Reading a nanobody interface on orotidine 5'-phosphate decarboxylase

The target is orotidine 5'-phosphate decarboxylase from Williamsoniiplasma, an enzyme of pyrimidine biosynthesis. The site combines several loops with helices that expose acidic side chains, and the binder is a 118-residue nanobody.

Target sequence: MKSKPIIALDFSNQKDLDHFLNQFKNEKLFLKVGLELFVKFGSNIITQLKNQGHQIFIDLKLHDIPNTVENAFTNLIELNPDIITVHAAGGVDMLKNLRQIIDEHQASTKIFAVTILTSINNEVLSEQWKVNKTVEQQVLDFAQIAKSAQLDGVVCSVGEVEQIKQKFGSDFLCLTPGIRNHLKHSDQKRVATIQEAKQAKSDFIVVGREITKSSKPYETYLEIKKVWEENE

Starting nanobody: QVKLEESGGGLVQAGGSLRLSCAASGSSLRHFAMGWFRQAPGKEREFVADIGSYRDSTYYADSVKGRFTIYRDNYKNTVYLQMNSLKPEDTAVYYCNALDAWIDEEYWGQGTQVTVSS

Folding the sequences together gives this model.
């Protein structure tokens, strides 16, 4: 059975967030809390959403010296999240003790590494980072770091899922953000990105404004969930 | 910050070929839905072709199927439209389109003129 589609929360105040969530009645959701929301509301928003019965993806992309990441990670684990993100670019030494922290807290939290941010193209990689690799090659090298540190998987684009699974095995998980069921233009004839994520065998999908900006978010979510969870 | 820049348009005789390019800056194309649209004088903008990131899946408007080919080069952060067997009806301004589904942002190029003379 596939995991529920993750909803990326993009609200700037409590009232709008509460209004959005009230439209789902008793549905238990899988919600992503990113940097903006976490900075705005602190850990209290995580506790609130967990108390409402939701699964939580804390998407802070931790990146610092190892001791700082380990301490921050420990504080996050205490909130009982389902997923936490870290940057693979921090290297194995930043990541290697995170599995032990999970075990010590008897947590079921999954750890995913971010590989290359969407803002980084090959020109940025070569000209600014001075790295003599393609983005594709660097994504695989970052995934190797994540695998070596015993992380559960990586955050990647749909187009990267197959090569990651081929290199690291089907048990190495892929979380793909930026997924939609319907493209914006009414005359679109192409396969929607949710269908591409299914075909690529992504393990988790994150859906953003298609749900959060919908006039009927619950109906939109249920349609997306049905499409995502259907066997081929 | 994301910018799309089309090039490769021009004047060509019927039956000829052109290749349009759309170079992106400010983001990586690997996560975008990319496409080409066109607008003839006095007409609505219409879909031409698109390409996904997974296995380069493609779709074409019926009017161009078999004559046009869309493809991408993620290394160059560029999407192309190869246009063969051009007809006067293909005369239009061609626009590159990118959709970042993550933040629900849509980007358009400024367009490049294609004129097919008989």

Numbering runs sequentially along each chain, not by an antibody scheme. All structures and effects here are computational, so each verdict rests on a prediction rather than an experiment.

Initially, the nanobody's CDR1 loop lies by target Thr118 and Glu160, CDR2 by Glu162 and Glu196, and CDR3 by Pro177, Arg180 and Arg209. Each step modifies the running best. Changed residues always belong to the binder, and the partners they touch to the target.

The first step changes Ser53 to Val in CDR2, where serine only grazes Gly159 and Glu196. This is predicted to be beneficial and becomes the running best. Valine rests against Val158, and its backbone hydrogen-bonds to Glu196. Covering a nonpolar neighbor probably helps, even though binder Tyr54 loses its hydrogen bond to target Glu162.

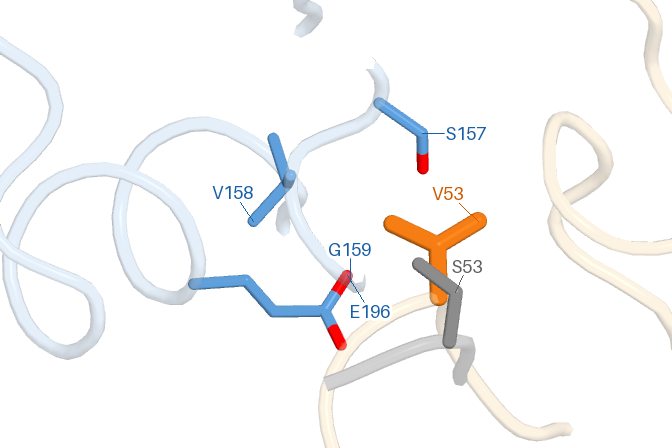
Ser53 to Val beside target Val158, Gly159 and Glu196, with the old side chain gray, the new one orange and target residues blue. Throughout, dashed lines are the polar contacts of just the one model drawn; the text goes by what most predictions agree on, which may be fewer bonds.

Next come Ser28 to Met, Gly52 to Trp and Asp104 to Glu, one in each CDR. Ser28 makes a backbone hydrogen bond with Thr118, Gly52 brushes Val191 and Glu196, and Asp104 forms salt bridges with Arg180 and Lys184. The set is predicted to be strongly deleterious and is dropped. No reliable complex emerges. All three side chains grow, so crowding is plausible, but none can be singled out.

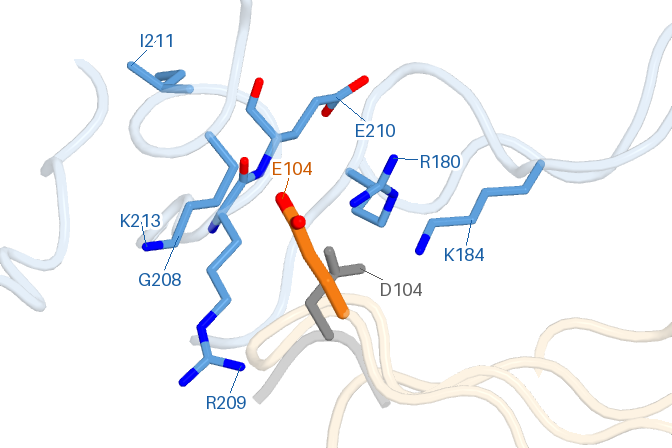
Asp104 to Glu, overlaid on the earlier pose, near target Arg180, Lys184 and Arg209.

Step three changes Ile103 to Trp and Glu106 to Leu in CDR3. Ile103 hydrogen-bonds through its backbone to Arg209, while Glu106 touches Lys184 and hydrogen-bonds to His185. The pair is predicted to be deleterious and is set aside. Tryptophan lies against Arg209 and leucine against His185, but both hydrogen bonds vanish, suggesting that nonpolar contact is a poor substitute on this polar surface.

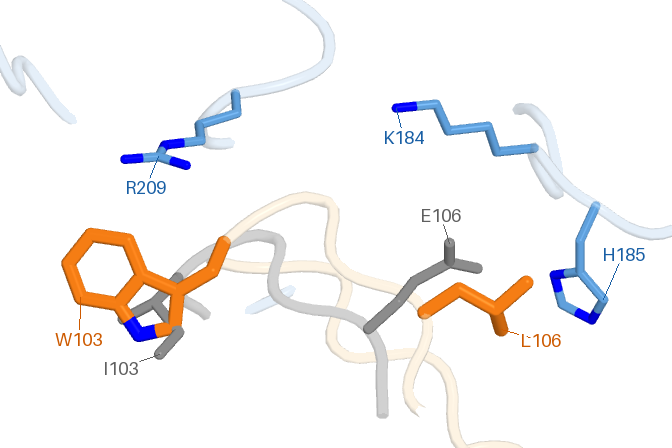
Ile103 to Trp and Glu106 to Leu with target Lys184, His185 and Arg209.

Step four changes Gly52 to Ser and Ile103 to Thr, revisiting the glycine near Glu196 and the isoleucine bonded to Arg209. Predicted to be beneficial, both enter the running best. Ser52 meets Asn181 and His182 and hydrogen-bonds to Glu196, while Thr103 keeps the backbone bond. A small hydroxyl suits a neighboring carboxylate, though the changes are not tested separately.

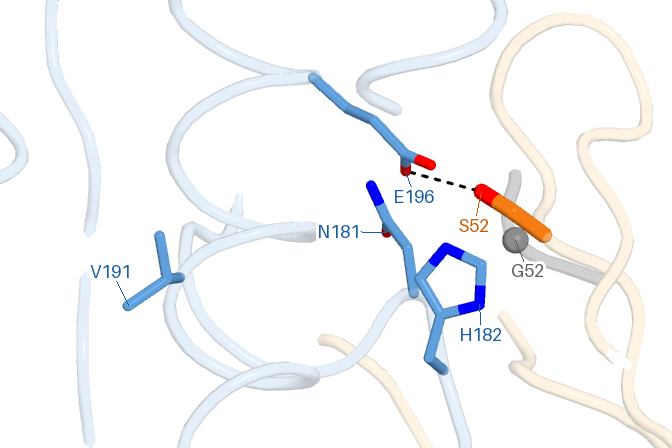
Gly52 to Ser among target Asn181, His182, Val191 and Glu196.

Step five combines Gly26 to Ala in CDR1 with Asn97 to Arg and Asp104 to Val in CDR3. Gly26 skims Ser119 and Asn121, Asn97 touches Leu183, and Asp104 pairs with Arg180. The combination is predicted to be strongly deleterious and is discarded. Its placement on the target is uncertain. Removing an acid and adding a base near target arginines may be responsible.

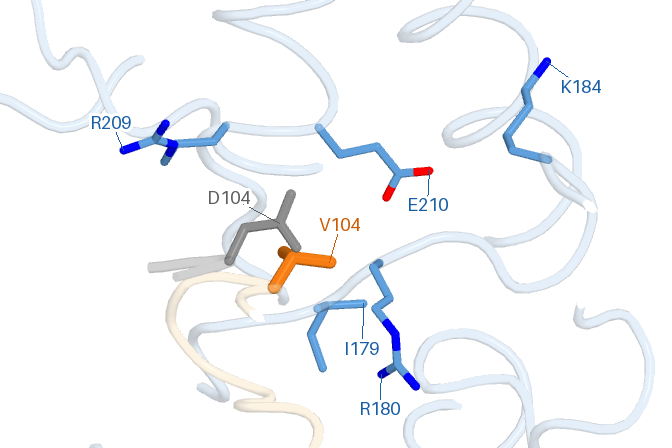
Asp104 to Val near target Arg180, Lys184, Arg209 and Glu210.

Step six alters CDR2 with Ser52 to Lys, Tyr54 to Asn and Arg55 to Ser. Ser52 bonds to Glu196, Tyr54 lies across Val158, Gln199 and Ala200 and again hydrogen-bonds to Glu162, and Arg55 forms a salt bridge with Glu162. This is predicted to be strongly deleterious, so the running best stands. No dependable pose is found, perhaps because the ring and both partners of Glu162 are replaced at once.

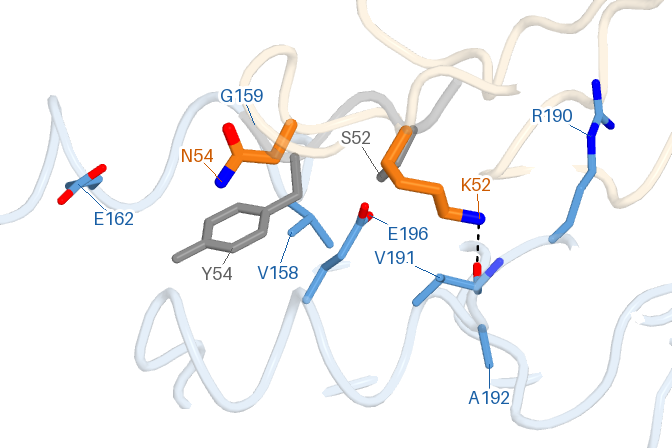
Ser52 to Lys and Tyr54 to Asn near target Val158, Glu162 and Glu196.

Step seven makes Arg30 to Tyr in CDR1, plus Arg55 to Lys and Ser57 to Arg in CDR2. Arg30 touches Ile116 and Val135 and pairs with Glu160, Arg55 pairs with Glu162, and Ser57 is marginally in reach of His182 and Glu196. The result is predicted to be strongly deleterious and is not kept. The nanobody repositions, with Tyr30 hydrogen-bonding to Glu160, Lys55 retaining the salt bridge and Arg57 bonding to Gln199. These reasonable-looking contacts do not explain the loss.

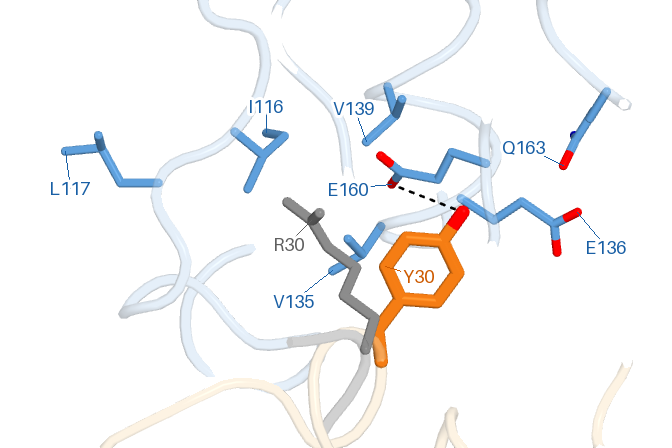
Arg30 to Tyr near target Ile116, Val135, Glu136 and Glu160.

Step eight pairs Arg30 to Tyr with Trp102 to Met and Glu105 to Arg in CDR3. Arg30 starts out paired with Glu160, Trp102 sits against Val155, Leu175, Pro177 and Val206, and Glu105 forms a salt bridge with Arg209. The trio is predicted to be beneficial and becomes the running best. The nanobody settles differently: Tyr30 covers Val135 and Glu136 and hydrogen-bonds to Glu160, as does binder His31. Met102 touches Thr118, Cys156, Ser157 and Pro177, with a backbone bond to Gly178. The new fit may outweigh the repulsion expected between Arg105 and target Arg209, but no single change can claim the gain.

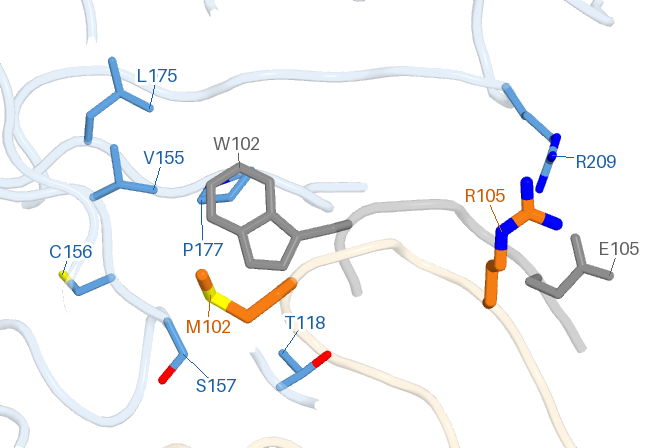
Trp102 to Met and Glu105 to Arg with target Thr118, Cys156, Pro177 and Arg209.

Step nine tries Tyr54 to Trp and Arg55 to Lys, replacing two residues that engage Glu162. The pair is predicted to be strongly deleterious and is dropped. Tryptophan still lies against Glu196, Gln199 and Ala200, and lysine keeps the salt bridge. The tyrosine's hydrogen bond is gone, which may account for part of the cost.

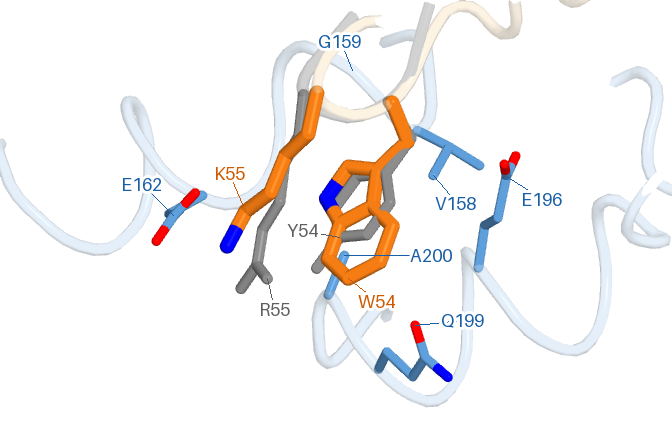
Tyr54 to Trp and Arg55 to Lys beside target Val158, Glu162, Glu196 and Gln199.

Step ten changes only Tyr54 to Trp, removing the hydroxyl bonded to Glu162. It is predicted to be deleterious, though less so than the pair, and tyrosine stays. The larger ring touches the same residues without that bond, so the hydroxyl probably matters.

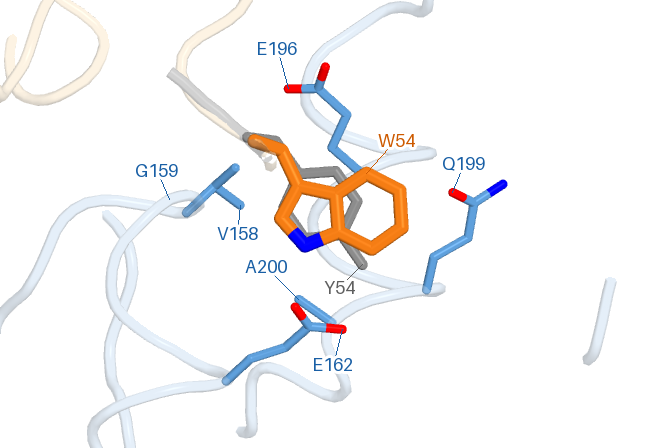
Tyr54 to Trp against target Glu162, Glu196, Gln199 and Ala200.

Step eleven combines Ser28 to Thr and Met34 to Val in CDR1 with Arg55 to Lys. Ser28 contacts Thr118 and Asn121, Met34 has no stable partner, and Arg55 pairs with Glu162. The set is predicted to be strongly deleterious and is left behind. Thr28 adds contact with Ile120, Val34 has no stable partner either, and Lys55 keeps the bridge. Binder Phe47, in the framework, leaves target Asp187 and Lys189. The recurring lysine is a suspect, but is not isolated here.

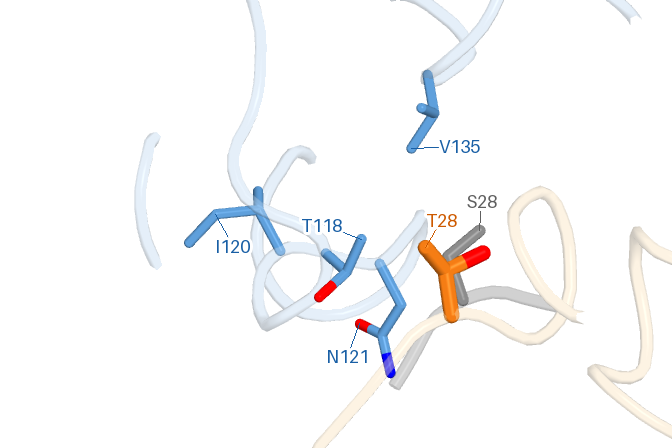
Ser28 to Thr beside target Thr118, Ile120 and Asn121.

Step twelve makes Gly26 to Asn, Tyr54 to Trp and Arg55 to Lys, replacing the glycine near Ser119 and Asn121 and both partners of Glu162. Predicted to be strongly deleterious, it is also discarded. Asn26 remains peripheral, the tyrosine's bond is lost, and binder Phe47 leaves target Asp187. The two CDR2 changes, already costly together, probably suffice to explain this.

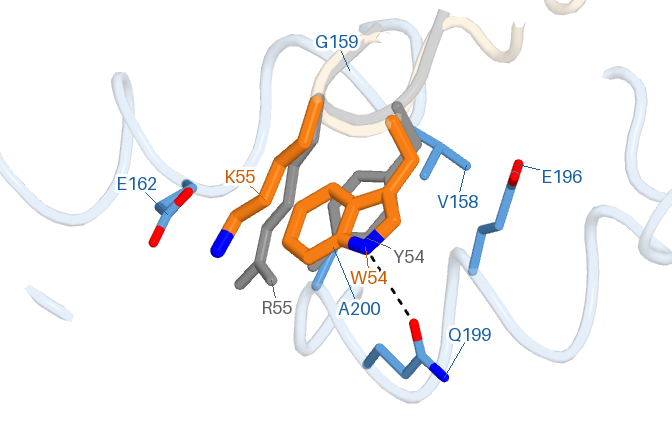
Tyr54 to Trp and Arg55 to Lys near target Glu162, Glu196 and Ala200.

Step thirteen changes Ser52 to Met and Met102 to Ile. Ser52 hydrogen-bonds to Glu196, and Met102 nestles between Thr118 and Pro177. The pair is predicted to be strongly deleterious, leaving the running best unchanged. The complex cannot be modelled with confidence. Either added bulk at 52 or branching at 102 could disturb the fit.

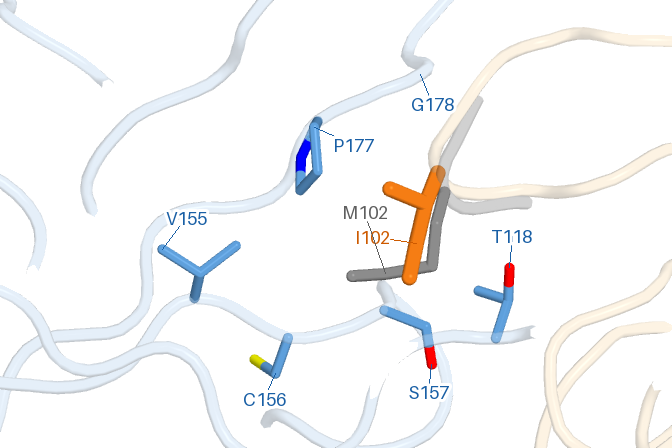
Met102 to Ile, overlaid on the earlier pose, among target Thr118, Cys156, Pro177 and Gly178.

Step fourteen changes Arg55 to Lys alone, at the salt bridge with Glu162. This is predicted to be strongly deleterious, and arginine stays. The bridge survives, yet binder Phe37 and Phe47 lose contact with target Gln188. Arginine's broad guanidinium group may hold an orientation that lysine cannot. This change could explain much of the loss in the earlier steps containing it.

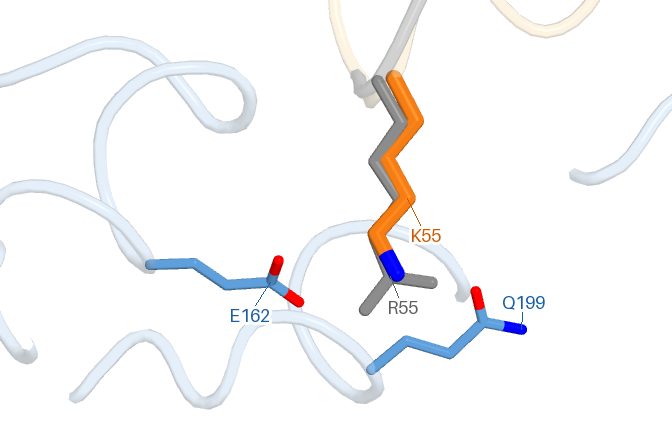
Arg55 to Lys with target Glu162 and Gln199.

The overall best is the design from step eight, carrying Tyr30, Ser52, Val53, Met102, Thr103 and Arg105. Its modelled interface is confident, and together its changes are predicted to be strongly beneficial relative to the start.

Final nanobody: QVKLEESGGGLVQAGGSLRLSCAASGSSLYHFAMGWFRQAPGKEREFVADISVYRDSTYYADSVKGRFTIYRDNYKNTVYLQMNSLKPEDTAVYYCNALDAMTDREYWGQGTQVTVSS

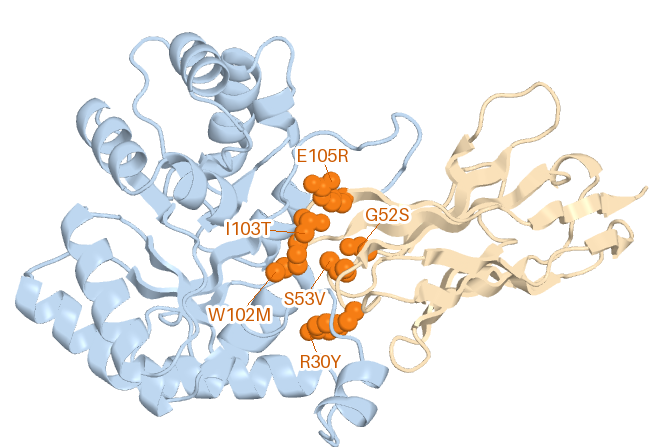
The final complex, with the target pale blue, the binder pale orange and side chains that differ from the start as orange spheres.

The predictions most clearly favor a CDR2 fitted to the target's acidic helices: Arg55 and Tyr54 engaging target Glu162, and nonpolar Val53 near target Val158 and Gly159. Evidence from combined changes also supports a small hydroxyl at binder 52 for target Glu196, Tyr30 by target Glu160, flexible Met102 by target Pro177, and acids at binder 104 and 106 facing target Arg180 and His185. They argue against lysine at 55 and tryptophan at 54 and, less certainly, against bulk at 52 or trading CDR3's polar contacts for nonpolar ones.